Designing a minibinder for an alphaproteobacterial ABM domain

The target was an ABM domain-containing protein from Alphaproteobacteria.

Target sequence: MSERISLVAYLQAKPGKEQKLVDTLLSLVGPTRQEAGCIDYHLHRSNEDPRRFMFYENWHSKKDLDDHLAKPHLVPLLSRTDELLDGEIELELFTMLSEAPV

Starting binder sequence: DEEEEEEEEEEEEKALEILELALDSMRRLRKKEGEDEDEEDEEEIIEALIKEVAANSKDDKIIRAARRFVRNYRRLRRILNR

In silico complex, binder last:
């Protein structure tokens, strides 16, 4: 019995790399949503900092999230972090306490 | 030089595409051989596949892309498995 997993991923663009990062992150959305384990995958930009981005994600299980990290469509991001990001990708896992709609 | 910079970006994008395709192909081969059991070893398998791609390439861009992928993949897996 697998528990659903919620997570937030933060990404900070290097100055001048905002658009290239956005384009890269947007390229992940379609393929990721096609993964059977993906429930939600939503990209956001901070209203306070135009270089700060966030994914809000929900997955059917932790196993599905582990599988996601190895998907080939992550190559454009995970192979270019030194070019695109200030610092590291930040992840935090959450357990949804309110009932998920259907 | 804007034209030279654009050509370097195209070469980098091609290298990433080659890495992406190689990873996809090797994952399909392992799945076809019946290794459908998830596993504590999946991380090691992915790292080995990426290192094999890098070792078989003479293209410095592919090698660097593979190394960065493995570094990030390993770090994120560590966070998820804490």

Every structure and outcome below is a computed prediction, and none rests on a binding measurement.

Design 1. The binder received L16M, F69A and L76A. Its Leu16, in helix 1, had touched target Val75 and Arg80. In helix 3, Phe69 had rested on target Leu74, Val75 and Leu78, and Leu76 on target Leu69, Leu78, Ile89 and Leu91. Predicted recognition of the target was far poorer. Met16 kept the same partners, but Ala69 reached only target Leu78 and Ser79, and Ala76 only target Leu69. The alanines probably left a hydrophobic surface poorly covered.

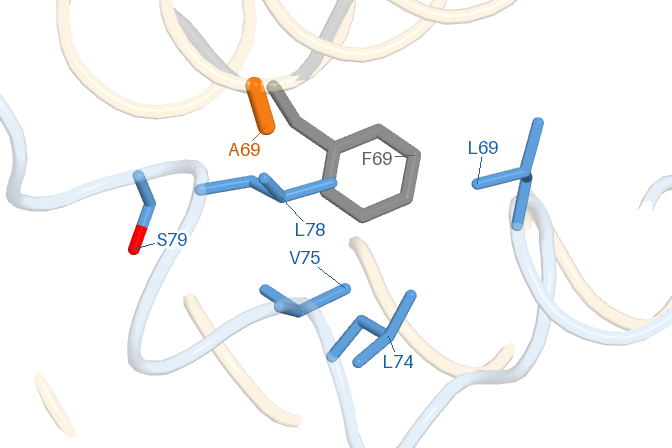
F69A beside target Leu74, Val75, Leu78 and Ser79, with the old side chain gray, the new one orange and the target's residues blue. Each close-up shows one of several predicted models, with close polar atoms joined by dashes; the text counts only contacts that most of the models share.

Design 2. D24E, Y73M and R77P were applied to the starting binder. Asp24 had touched target Pro72, Tyr73 had covered target Leu69 and Ala70, and Arg77 had lain against target Leu69 while pairing with Asp66. The modelled interface became much weaker, and the binder could not be placed reliably. Proline lacks the amide hydrogen that a helix needs, so distortion of helix 3 was a plausible cause.

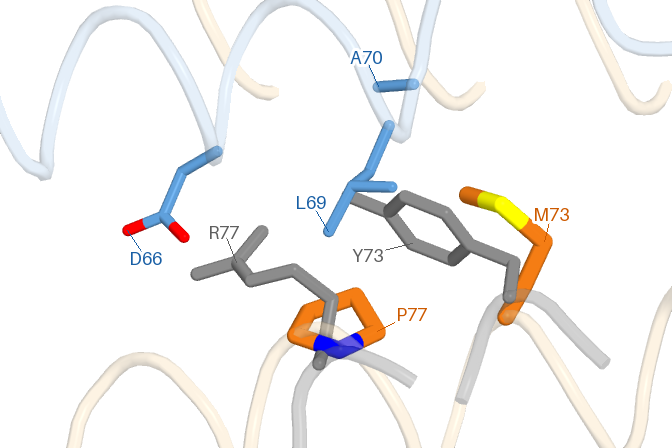
Y73M and R77P with target Asp66, Leu69 and Ala70.

Design 3. F69M, N72K and L80W all fell in helix 3. Besides the nonpolar contacts of Phe69, they involved the hydrogen bonds from Asn72 to target Thr81 and the Leu78 backbone, and the fit of Leu80 among target Leu65, Leu69, Leu91 and Leu93. When they were introduced, predicted binding was greatly weakened. No dependable arrangement emerged. Lysine may have been unable to replace the compact amide, or tryptophan may have crowded the leucines.

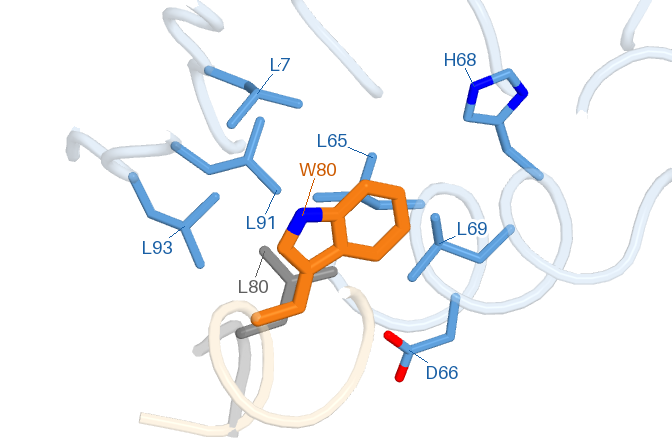
L80W with target Leu65, Leu69, Leu91 and Leu93.

Design 4. E20L and R68Q were combined with N72S. Glu20 had lain against target Pro72 and Val75, Arg68 had touched target Asp82 and bonded to the Ser79 backbone, and Asn72 had engaged target Leu78 and Thr81. In predicted binding, the advantage went to the starting binder by a wide margin. Leu20 kept its partners, and Gln68 bonded to the backbone of target Thr81 and Asp82. Ser72 retained the hydrogen bonds but no longer nestled against target Thr81, so it may have been too small.

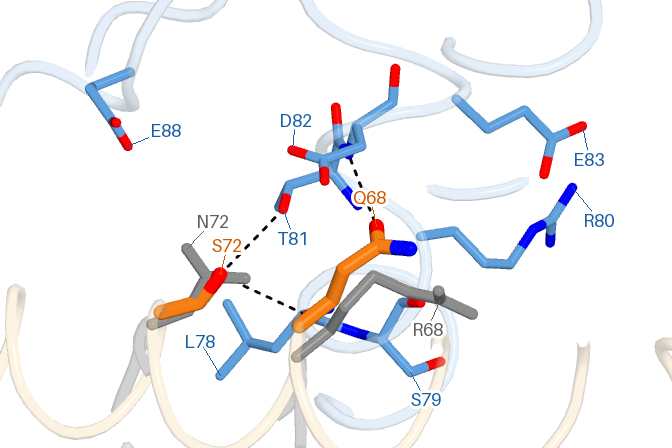
R68Q and N72S with target Leu78, Ser79, Thr81 and Asp82.

Design 5. E20L and R68Q were now joined by L76W, at the leucine facing target Leu69, Leu78, Ile89 and Leu91. The set seemed unfavorable to binding in the model. Trp76 reached the same residues and Gln68 bonded extensively to the target backbone, so the contacts offered no clear explanation. The decline was smaller than in design 4, suggesting that N72S cost more than L76W in this background.

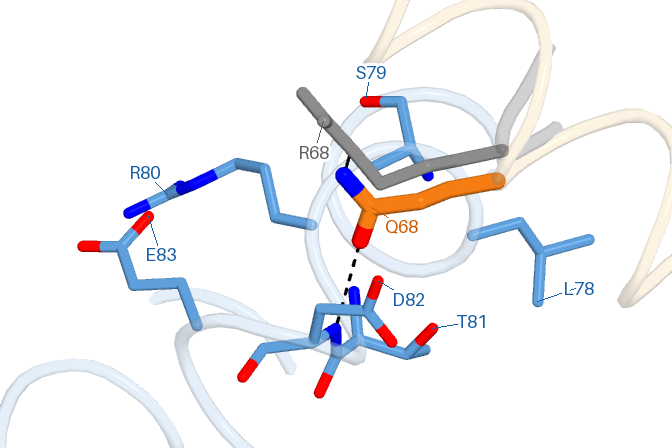
R68Q with target Ser79, Arg80, Thr81 and Asp82.

Design 6. E12R and L23M altered helix 1, where Glu12 had sat near the similarly charged target Glu83 and Leu23 had touched target Pro72. With these mutations, the binder's predicted hold loosened. Arg12 found no lasting partner, and Met23 shifted to target Ala70 and Val75. Binder Arg27 also left target Pro72, so poorer coverage of that ring may have outweighed the relief of repulsion.

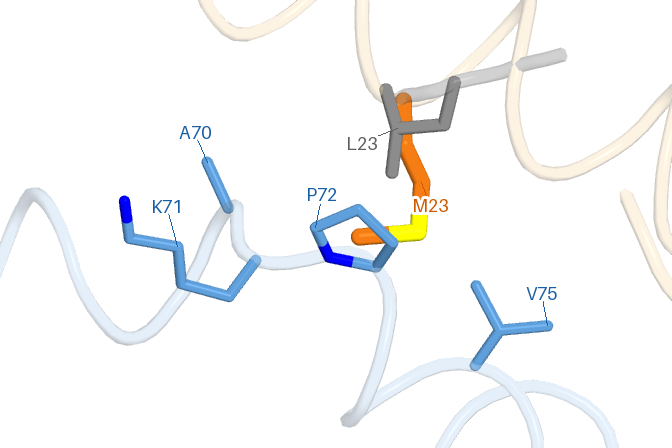
L23M with target Ala70, Pro72 and Val75.

Design 7. R27Q and R30K lay farther along helix 1. Arg27 had touched target Ala70 and Pro72 and bonded to the Ala70 backbone, but stood near the positive target Lys71. Arg30 had no regular partner. In this variant, predicted recognition was better. Gln27 preserved the hydrogen bond without the charge, while Lys30 stayed clear of the target. Reduced repulsion was the likely benefit. Both mutations were carried forward into the best design so far.

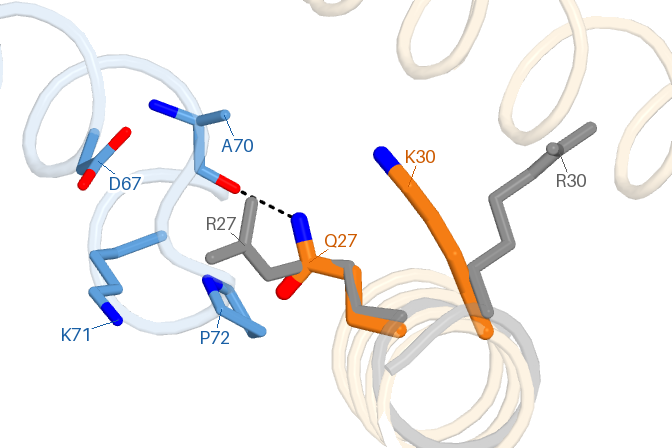
R27Q and R30K with target Ala70, Lys71 and Pro72.

Design 8. L76W and L80D replaced the helix 3 leucines that together covered target Leu65, Leu69, Ile89, Leu91 and Leu93. Under this pair, the computed interface became far weaker. Trp76 kept its nonpolar neighbors. Asp80 formed a salt bridge with target Lys62 but lost Leu65, Leu69 and Leu91. An ion pair was probably poor compensation for placing a carboxylate beside so greasy a surface.

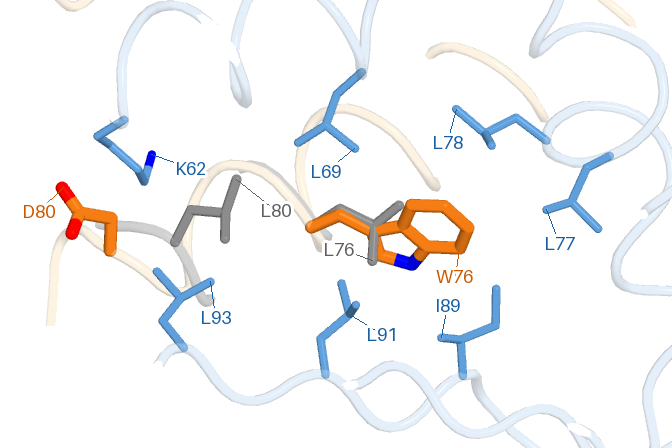
L76W and L80D with target Lys62, Leu69, Ile89, Leu91 and Leu93.

Design 9. E9D and L19A shortened two helix 1 side chains. Glu9 had paired with target Lys20 while lying near Glu83, and Leu19 had leaned on target Val75. Introducing them into the best design so far sharply weakened predicted binding. Asp9 lost the salt bridge, Ala19 only grazed target Val75, and binder Glu20 also withdrew from that valine. Uncovering it may have accounted for much of the loss.

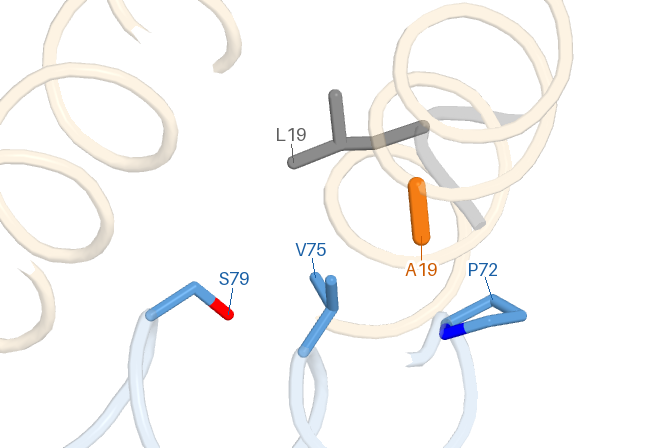
L19A with target Pro72, Val75 and Ser79.

Design 10. E20D and L76I were chemically conservative. Glu20 had spanned target Pro72 and Val75, and Leu76 had met target Leu69, Ile89 and Leu91. The binding prediction strongly favored the best design so far over the variant. Asp20 no longer reached target Val75, and Ile76 missed target Ile89. Length and branching apparently mattered even where charge and hydrophobicity were preserved.

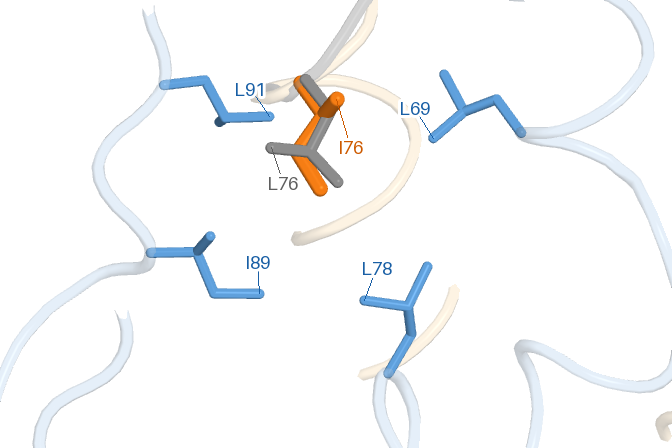
L76I with target Leu69, Leu78, Ile89 and Leu91.

Design 11. L16E was paired with R77M. Leu16 had touched target Val75 and Arg80, and Arg77 had lain along target Leu69 and formed a salt bridge with Asp66. The pair appeared unfavorable to predicted binding. Glu16 gained a salt bridge with target Arg80, whereas Met77 stayed against its neighbors without one. The backbone hydrogen bond from binder Ala65 to target Ser79 vanished, possibly reflecting a shift in how the helices sat.

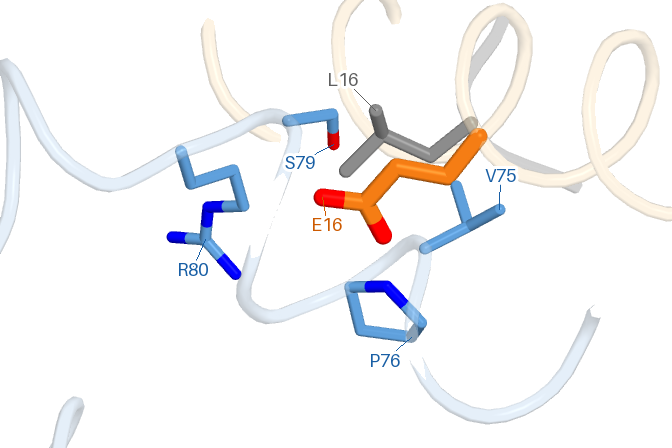
L16E with target Val75, Ser79 and Arg80.

Design 12. L16E, again at the leucine beside target Val75 and Arg80, accompanied L23F, at the leucine on target Pro72. The modelled hold on the target loosened greatly. Phe23 spread across target Ala70, Pro72 and Val75, and Glu16 paired with target Arg80, yet binder Ala65 again lost its bond to target Ser79. The contacts did not account for the size of the decline.

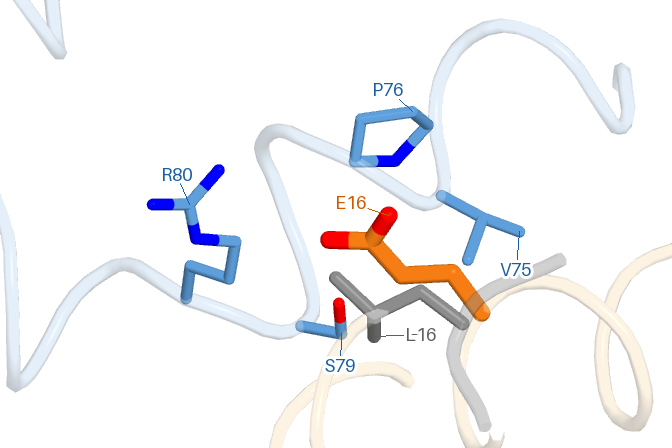
L16E with target Val75, Pro76 and Arg80.

Design 13. The mutations were L19V, E39L and R77L. Leu19 had touched target Val75, and Arg77 target Asp66 and Leu69. Glu39, in a loop, had touched target Lys63 near the negative Asp66. Predicted recognition was essentially intact. Val19 still met target Val75, Leu39 made no lasting contact, and Leu77 touched target Asp66 without a salt bridge. That bridge was either dispensable or offset by removing the repulsion from binder Glu39. The mutations were not retained.

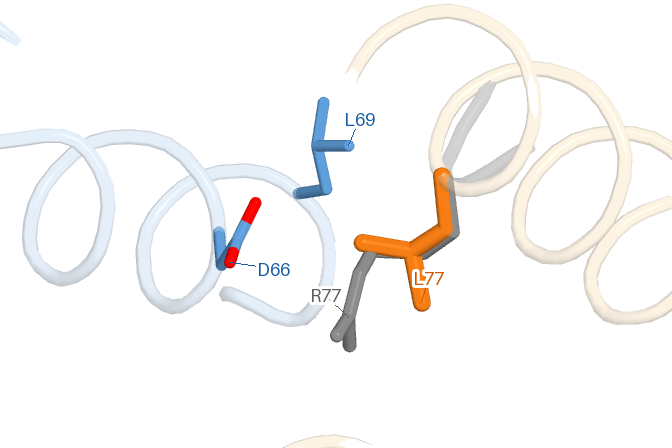
R77L with target Asp66 and Leu69.

Design 14. I18E, E42Q and L80V involved each of the binder's helices. Ile18 had no regular target partner, Glu42 had been near the negative target Asp67, and Leu80 had sat among target Leu65, Leu69, Leu91 and Leu93. Under these mutations, the predicted interface became stronger. Glu18 stayed out of contact, while neutral Gln42 touched target Ala70. Val80 settled against target Lys62, Leu65 and Leu69, and binder Asn81 gained a hydrogen bond to target Asp66. Less repulsion and a compact nonpolar residue near the helix end may both have helped. All three mutations were carried forward.

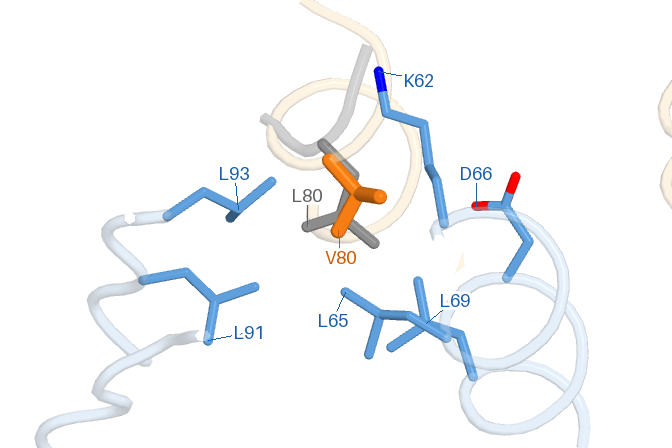
L80V with target Lys62, Leu65, Leu69, Leu91 and Leu93.

Design 15. L16E and L23F, at the leucines facing target Val75, Arg80 and Pro72, were combined with A54V, a helix 2 position without a target partner. In the updated binder they weakened predicted binding. Phe23 covered target Pro72 and Val75, and Val54 made no contact. Glu16 paired with target Arg80 but left Val75 and came near Glu83. Lost nonpolar contact and added repulsion may have outweighed the salt bridge.

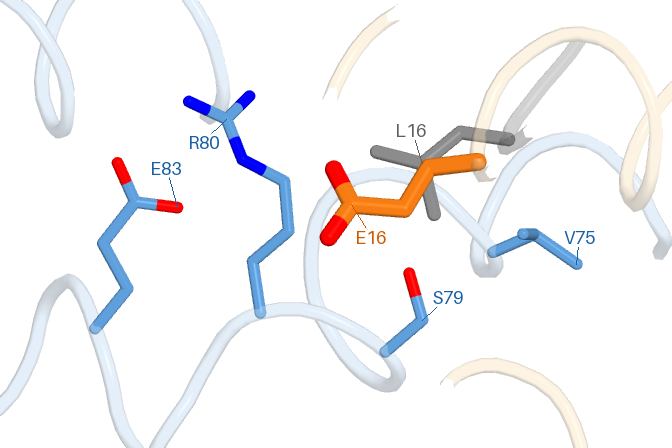
L16E with target Val75, Arg80 and Glu83.

Design 16. L16E was tested with Y73F, which removed the hydroxyl from the ring lying on target Leu69 and Ala70. Leu16 had bridged target Val75 and Arg80. For predicted binding, the advantage lay with the best design so far. Phe73 kept both partners, whereas Glu16 again traded target Val75 for a salt bridge with Arg80. This pointed toward the glutamate, though a role for the hydroxyl could not be excluded.

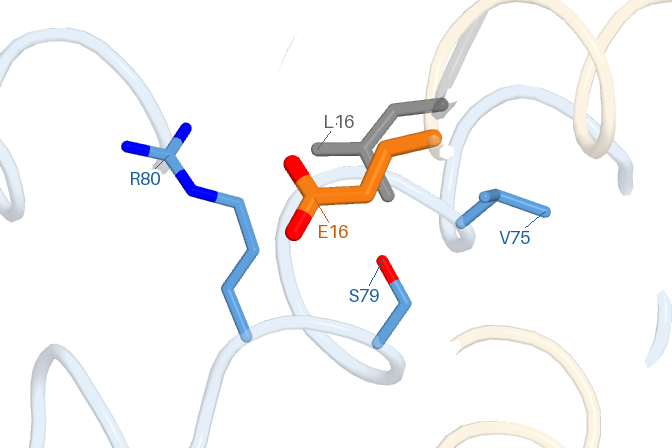
L16E with target Val75, Ser79 and Arg80.

Design 17. L16E, E20K and L23F changed the helix 1 face that had covered target Pro72, Val75 and Arg80. The combination seemed unfavorable to binding in the prediction. Lys20 extended to target Pro76 and Phe23 to target Ala70 and Val75, while Glu16 touched only target Arg80. As in every design containing L16E, binder Ala65 lost its bond to target Ser79, suggesting that the glutamate disturbed this edge of the interface.

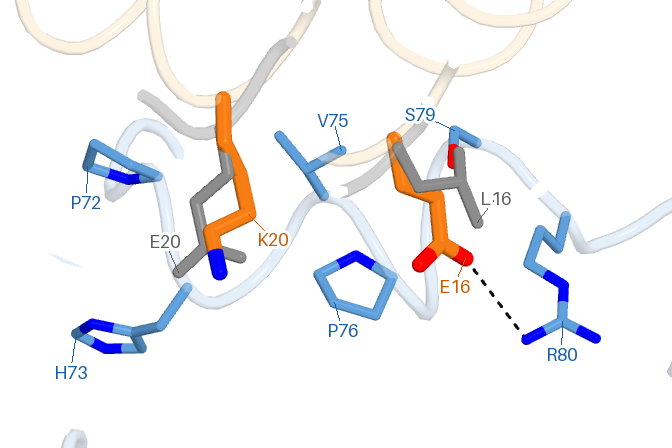
E20K and L16E with target Pro72, Val75, Pro76 and Arg80.

Design 18. L19F and L23F came with D36L. Leu19 had touched target Val75 and Leu23 target Pro72, while Asp36 lay in a loop without a target partner. With these mutations, the binder's predicted hold tightened. Phe19 stayed on target Val75, Phe23 covered both Pro72 and Val75, and Leu36 remained out of contact. The rings probably enclosed this nonpolar patch more fully. Earlier setbacks with L23F had all included L16E, which may have masked a benefit. All three mutations were carried forward.

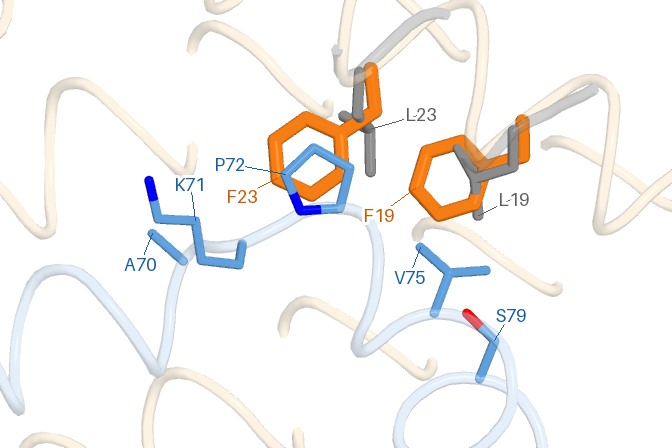
L23F and L19F with target Pro72 and Val75.

Design 19. F19L, Q42R and R75G were introduced. Phe19 had rested on target Val75, and Gln42 had come to hydrogen-bond with target Asp67. Arg75 had touched target Glu88, bonded to the Ile89 backbone and paired with Glu90. Predicted recognition was poorer in this variant. Leu19 still touched target Val75, and Arg42 paired with target Asp67 but approached the positive Lys63. Gly75 lost all of the arginine's contacts and may also have destabilized helix 3, making it a likely contributor.

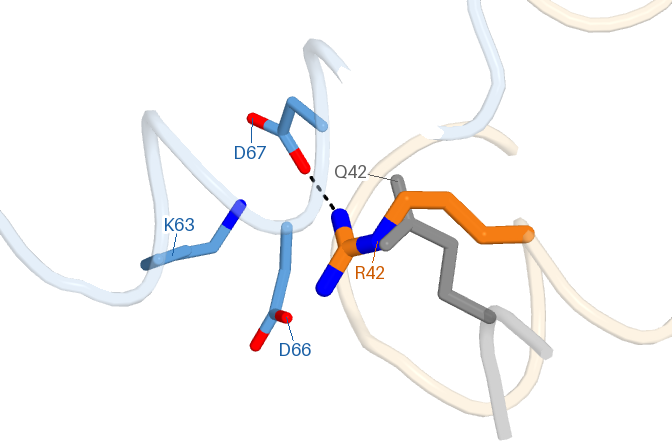
Q42R with target Lys63, Asp66 and Asp67, the old binder being superimposed on the new pose.

Design 18 was the best overall, with a confidently modelled interface and far better predicted binding than the start. It carried I18E, L19F, L23F, R27Q, R30K, D36L, E42Q and L80V.

Final binder sequence: DEEEEEEEEEEEEKALEEFELAFDSMQRLKKKEGELEDEEDQEEIIEALIKEVAANSKDDKIIRAARRFVRNYRRLRRIVNR

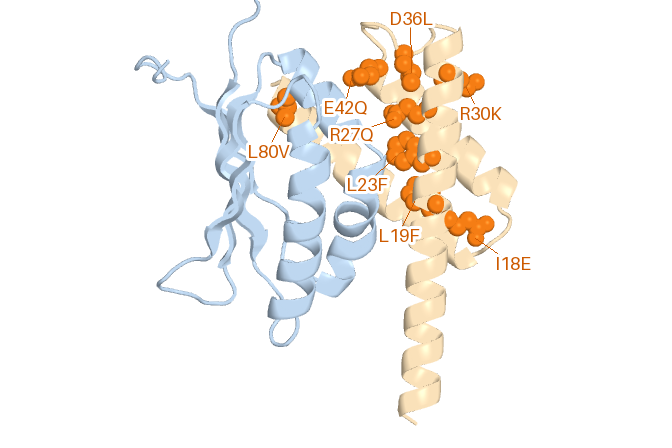
The whole final complex, with the target pale blue, the binder pale orange and the side chains that differ from the start shown as orange spheres.

Because mutations always came in groups, preferences at single positions remain inferences. The predictions favored a well-fitted nonpolar face on binder helix 3: Phe69 against target Leu74, Val75 and Leu78, Tyr73 over target Leu69 and Ala70, Leu76 reaching target Ile89 and Leu91, and a compact Val80 beside target Leu65. On helix 1, they favored leucine at position 16 and aromatic rings at 19 and 23, around target Val75 and Pro72.

At the polar margins, the predictions favored keeping Asn72 for target Leu78 and Thr81, and Arg75 for the target segment from Glu88 to Glu90. Neutral glutamines suited binder positions 27 and 42, where the original residues had faced like charges. The features to avoid were proline or glycine within helix 3, alanine at the hydrophobic contacts, a shorter side chain at 20 or 72, a reshaped one at 76, tryptophan at 80, and acids at 16 or 80, even when they made a new salt bridge.